The target is a CopG family transcriptional regulator from Alkalispirochaeta.

Target sequence: MAAPSEQKIRYGFVGIIVENRQRLGARINQILATHADCIVGRLGLPNLEEGTLSIITLIVRASTDEMGSLSGKLGALPGVTVKTGLQSLPGATTPGGEPGAESGAESGEKP

Starting minibinder: DDDLEGLSIEEIFQIQIDLLKFLLEQLGKDDDGNPLYEIEELRIKKNVYFGDDSDSKYNEAYVKDPDNPEDSLYVTIKLKKVQ

All structures and binding effects here are computed predictions, and none has been measured in a lab.

The first mutant combines L4N, in a binder loop, with L73M, in the third strand. The starting design has no reliable pose, so neither leucine has a known partner. After these changes, predicted affinity is about the same. The mutant also fails to settle on the target, so there are no contacts to interpret, and the start remains the incumbent.

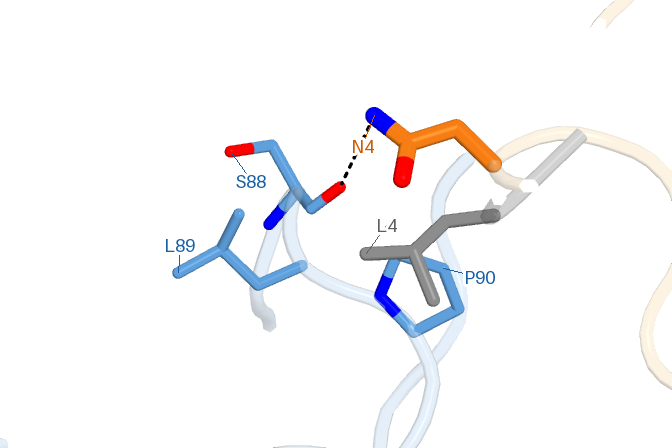
L4N near target Ser88, Leu89 and Pro90, with the old side chain gray, the new one orange and target residues blue. Each close-up shows one of several predicted models, with close polar atoms joined by dashes; the text follows the consensus of the predictions, so the two can differ.

Next come Q16M in the binder's first helix and Y49P in a loop, again with no dependable contacts to start from. The pair greatly improves predicted affinity, and this mutant becomes the incumbent. Met16 lies against target Gly41, Arg42, Leu43 and Ile59, while Pro49 makes no lasting contact. A flexible, nonpolar side chain plausibly suits this largely hydrophobic patch better than an amide, though the proline could also help by stiffening its loop.

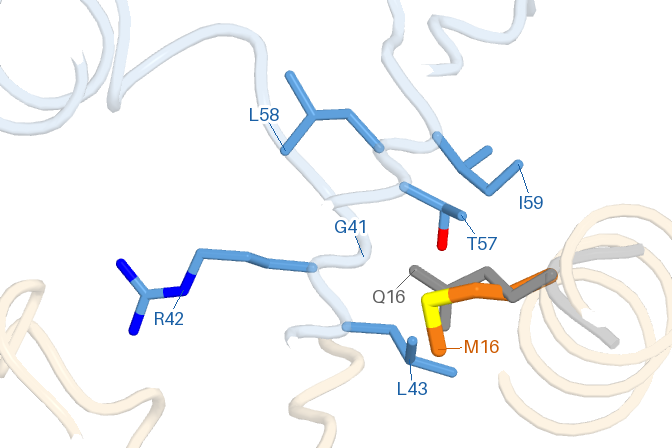
Q16M with target Gly41, Arg42, Leu43 and Ile59.

E60Q and D67N each neutralize a binder acid. Glu60, in the second strand, hydrogen-bonds backbone to backbone with target Gly44, and loop residue Asp67 forms a salt bridge with target Arg61. With both in place, predicted binding falls. Gln60 keeps the backbone bond, but Asn67 loses the bridge, and binder Phe50 leaves target Val40 and Gly41. The missing charge pair is a likely contributor.

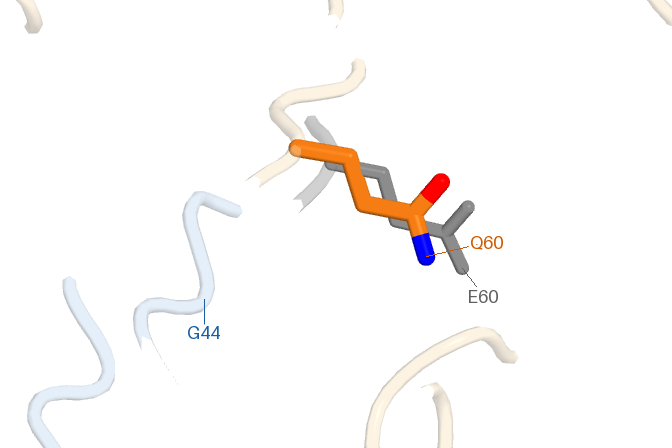
E60Q beside target Gly44.

E5L replaces a loop residue that grazes target Tyr11, and I12W a helix residue resting on target Tyr11, Val40 and Ile59. With these installed, the design is predicted to be a far inferior binder. Leu5 reaches target Gln87, Leu89 and Pro90, and Trp12 keeps the old partners, but binder Leu7 and Phe50 lose their packing. The bulky indole may displace the binder, or Leu5 may pull it aside.

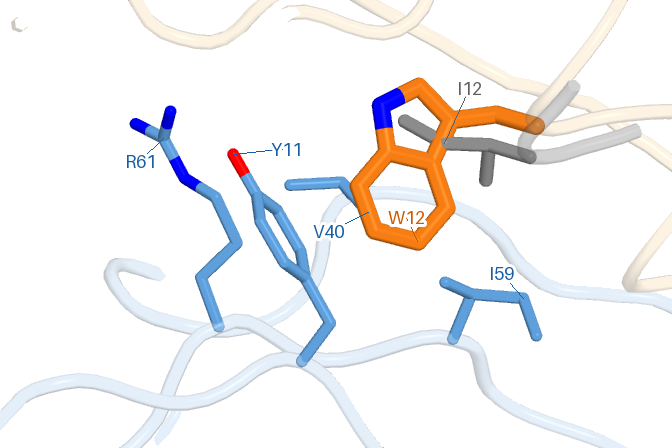
I12W among target Tyr11, Val40, Ile59 and Arg61.

S56D and P66Q alter two binder loop positions. Ser56 makes a backbone hydrogen bond to target Arg21, and Pro66 sits on target Val40 and Arg61. After the swap, the model shows a large loss of affinity against the incumbent. No reliable pose remains. Glutamine lacks proline's rigid, nonpolar ring, which could matter, although Asp56 may share the blame.

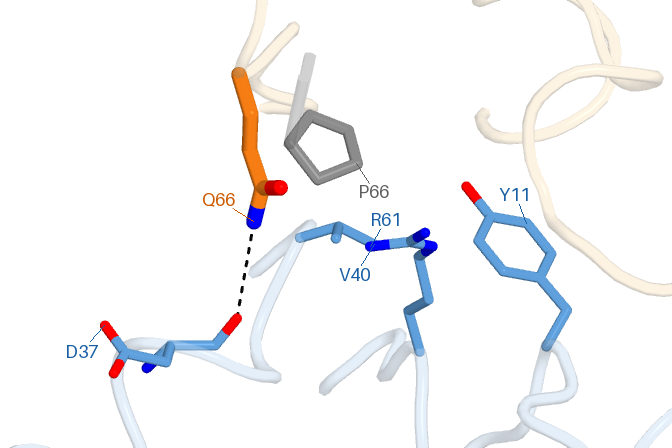
P66Q with target Tyr11, Asp37, Val40 and Arg61.

K57E reverses a loop charge that only brushes target Pro46 and Asn47, while D67F replaces the acid paired with target Arg61. Together they sharply weaken predicted affinity. The pose becomes uncertain. Phenylalanine cannot form the salt bridge, which fits the earlier result with asparagine, but neither mutant tests position 67 alone.

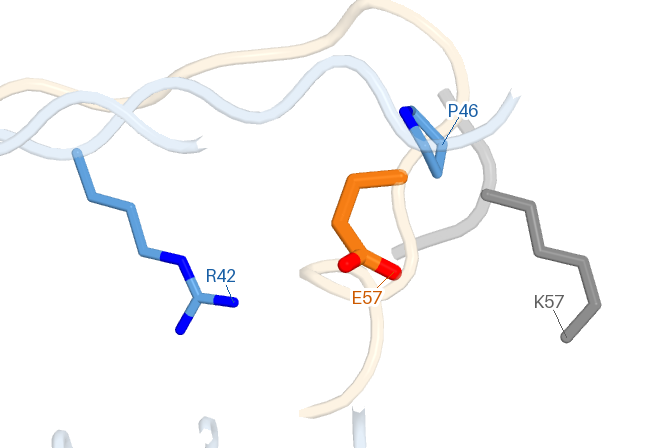
K57E near target Arg42 and Pro46.

D3N changes a loop residue with no steady partner, and P66M replaces the proline on target Val40 and Arg61. With these in place, computed binding drops steeply. Asn3 still has no partner and Met66 retains both of its own, but binder Phe50 loses target Val40 and Gly41. Nonpolar contact at 66 may not be enough without proline's constraint on the loop.

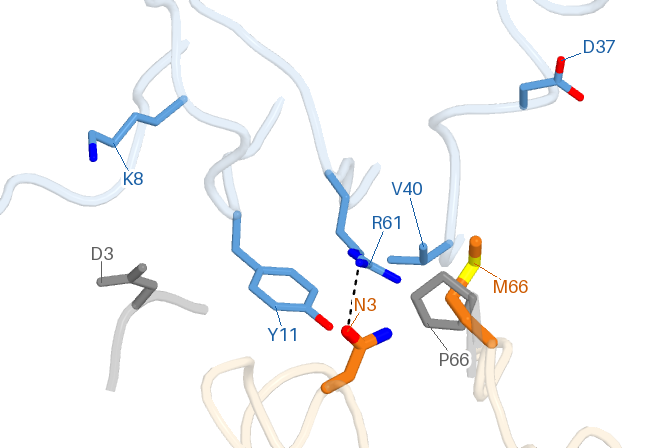
P66M and D3N, with target Lys8, Tyr11, Val40 and Arg61.

I12F puts a ring where the binder meets target Tyr11, Val40 and Ile59, and L79I reshapes a third-strand residue touching target Leu45. The expected result is a much poorer binder. It has no dependable pose. As with tryptophan, an aromatic at 12 may be too large, though the altered branching at 79 could also hurt.

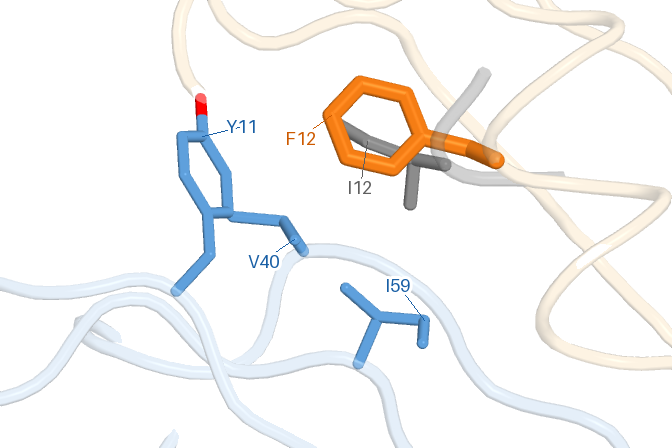
I12F against target Tyr11, Val40 and Ile59.

In L7M with P66V, the outgoing loop leucine both packs against target Tyr11 and hydrogen-bonds to it through the backbone, and the proline contacts target Val40 and Arg61. After these changes, predicted affinity is far below the incumbent's. The model cannot place this mutant with confidence. Even compact, nonpolar valine may be a poor stand-in for proline, but Met7 confounds that reading.

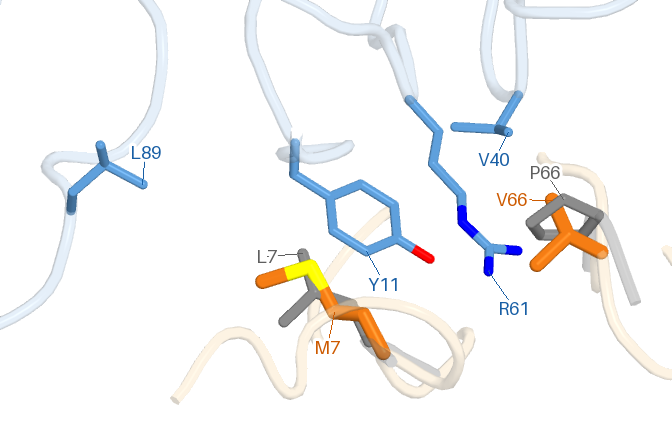
P66V and L7M, with target Tyr11, Val40, Arg61 and Leu89.

L7W enlarges that same leucine on target Tyr11, and E60S shortens the residue whose backbone pairs with target Gly44. This combination weakens predicted affinity. Trp7 touches target Tyr11 and Gln87 but lacks the hydrogen bond, Ser60 keeps its backbone pairing, and binder Phe50 again loses target Val40 and Gly41. The extra bulk may shift the binder more than the added contact is worth.

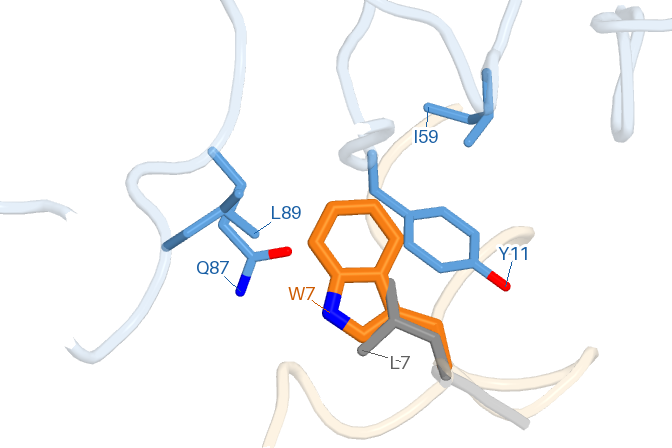
L7W with target Tyr11, Ile59, Gln87 and Leu89.

L19F and L24I both fall in the binder's first helix. Leu19 lies on target Phe13 and Thr57, while Leu24 lightly touches target Leu45, Leu48 and Ile55. With both in place, modelled binding falls a long way. No trustworthy pose is left to explain it, but a rigid ring at 19 could crowd the target's sheet, and isoleucine's branch near the backbone could strain the helix.

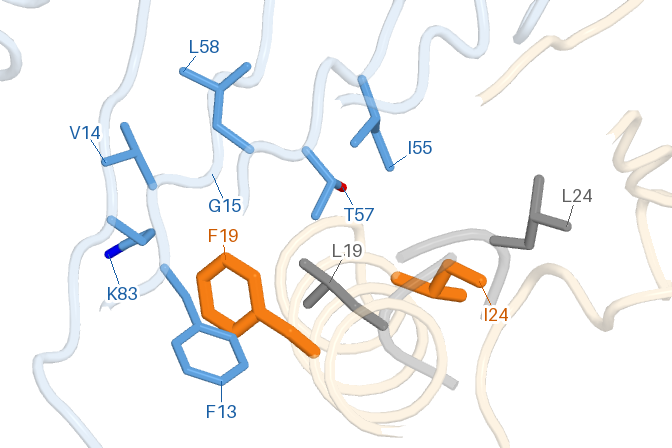
L19F and L24I, with target Phe13, Gly15, Ile55 and Thr57.

L27I changes a helix residue resting on target Ile55, and G51P a loop glycine that skims target Arg42. With these installed, the design is predicted to be a superior binder, and it takes over as incumbent. Ile27 now reaches target Ile17 and Leu53 as well as Ile55, while Pro51 has no steady contact. Isoleucine's shape seems to suit this aliphatic cluster, and the proline may steady its loop.

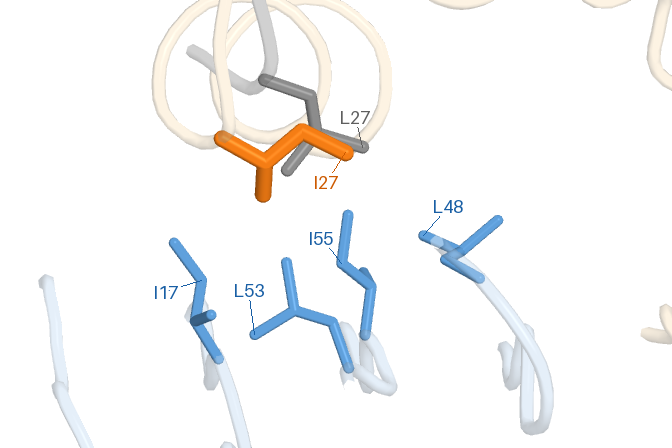
L27I among target Ile17, Leu48, Leu53 and Ile55.

D3E lengthens a loop acid that just reaches target Arg10, and V63K puts a charge in the second strand, in light contact with target Val40 and Gly41. The computed outcome is a large loss of affinity. The pose is no longer reliable. A lysine beside this nonpolar spot on an arginine-rich face is the likelier culprit, though the changes are not separated.

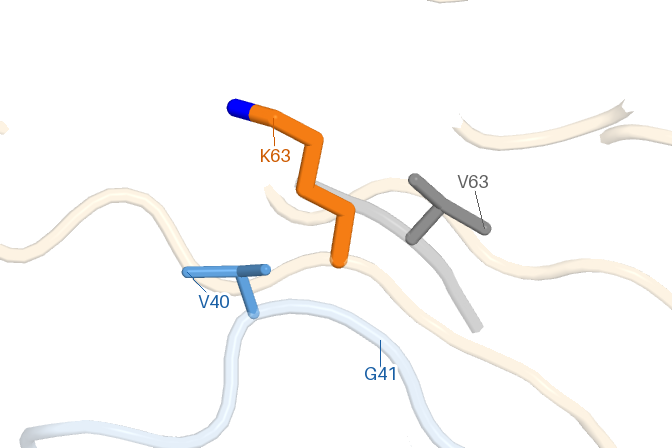
V63K beside target Val40 and Gly41.

I27L reverts the residue touching target Ile17, Leu53 and Ile55, and N59A trims a loop residue lying on target Leu45. These greatly weaken predicted affinity. Leu27 packs only against target Leu48, and Ala59 merely grazes target Gly44, Leu45 and Pro46. Binder Ile12 loses target Tyr11, Leu19 trades target Phe13 and Gly15 for Ile59, and Phe50 gains target Arg42. The helix appears to shift, consistent with a preference for Ile27, although Ala59 may contribute.

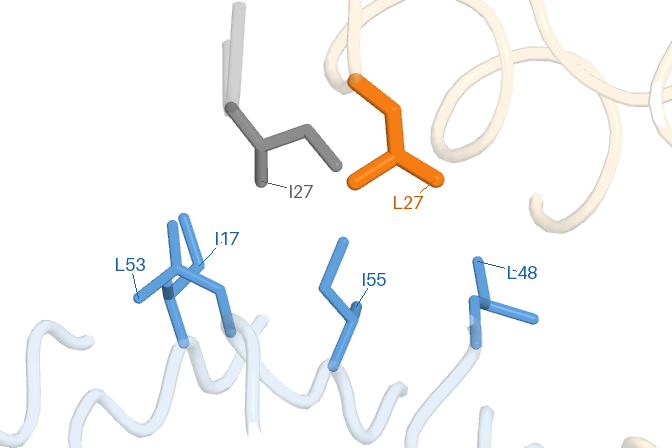
I27L with target Ile17, Leu48, Leu53 and Ile55.

L23I alters the helix residue covering target Gly15, Ile17 and Ile55, while E60K reverses the charge at the backbone pairing with target Gly44. With these in place, predicted binding falls. Lys60 keeps that pairing, but Ile23 touches only target Ile55 and Thr57. Nearby contacts reshuffle, with binder Leu20 and Leu24 leaving target Ile55. Isoleucine may lack the reach needed here, and lysine may be unwelcome near the target's arginines.

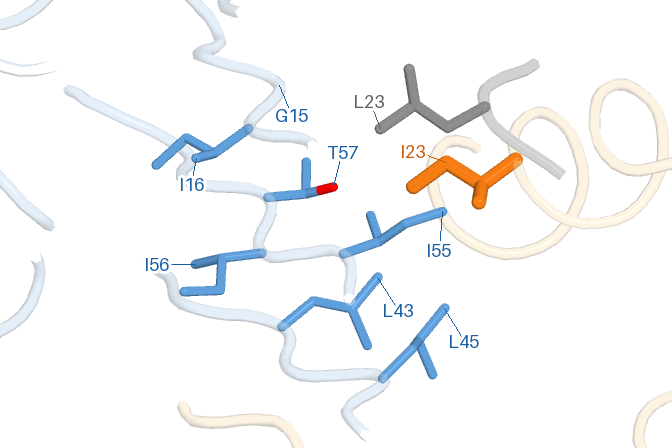
L23I with target Gly15, Ile55 and Thr57.

L23M changes that same leucine over target Gly15, Ile17 and Ile55, and F50W enlarges the loop ring on target Val40. With both installed, the model predicts a stronger binder, which becomes the incumbent. Met23 keeps all the old partners and adds target Thr57, while Trp50 spans target Val40 and Gly41. Among other shifts, binder Leu24 gains target Leu45 and Gln26 gains target Lys83, while Ile12 loses target Val40. Methionine's reach and the broader indole probably fill the space left by the target's glycines, though neither can be credited alone.

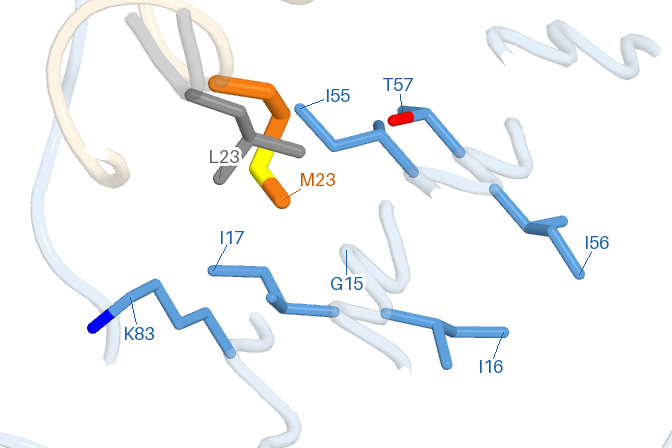
L23M with target Gly15, Ile17, Ile55 and Thr57.

That mutant is the best overall. It carries Q16M, L23M, L27I, Y49P, F50W and G51P, has a confidently modelled interface, and is predicted to bind far better than the start.

Final sequence: DDDLEGLSIEEIFQIMIDLLKFMLEQIGKDDDGNPLYEIEELRIKKNVPWPDDSDSKYNEAYVKDPDNPEDSLYVTIKLKKVQ

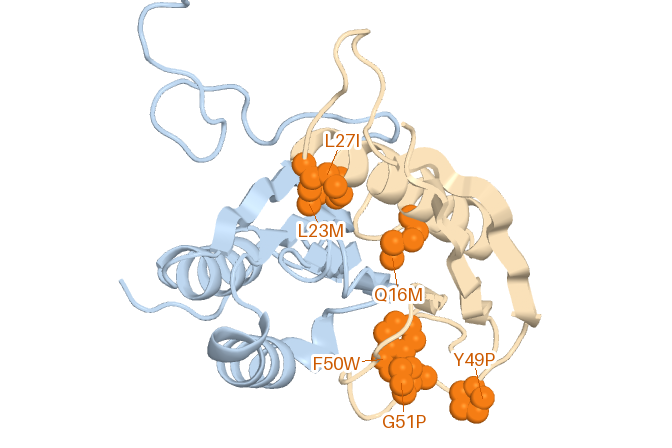
The final complex, with the target pale blue, the binder pale orange and side chains that differ from the start as orange spheres.

For this target, the predictions favor a binder that lays a nonpolar helix across the sheet and pairs a strand along its edge. The helix does best with flexible methionines at 16, over target Gly41 to Leu43 and Ile59, and at 23, over target Gly15, Ile17, Ile55 and Thr57. Leucine suits 19, and isoleucine suits 27, beside target Leu53 and Ile55. Binder Glu60, Tyr62 and Lys64 make backbone bonds to target Gly44, Arg42 and Val40.

Around that core, the predictions favor a broad aromatic at 50, a proline at 66, a leucine at 7 against target Tyr11, and an acid at 67 facing target Arg61. They disfavor aromatics at 7, 12 and 19, lysine at 63, and replacing Glu60, even where its backbone bond survives. Because every change came with a partner, treat each of these preferences as an inference.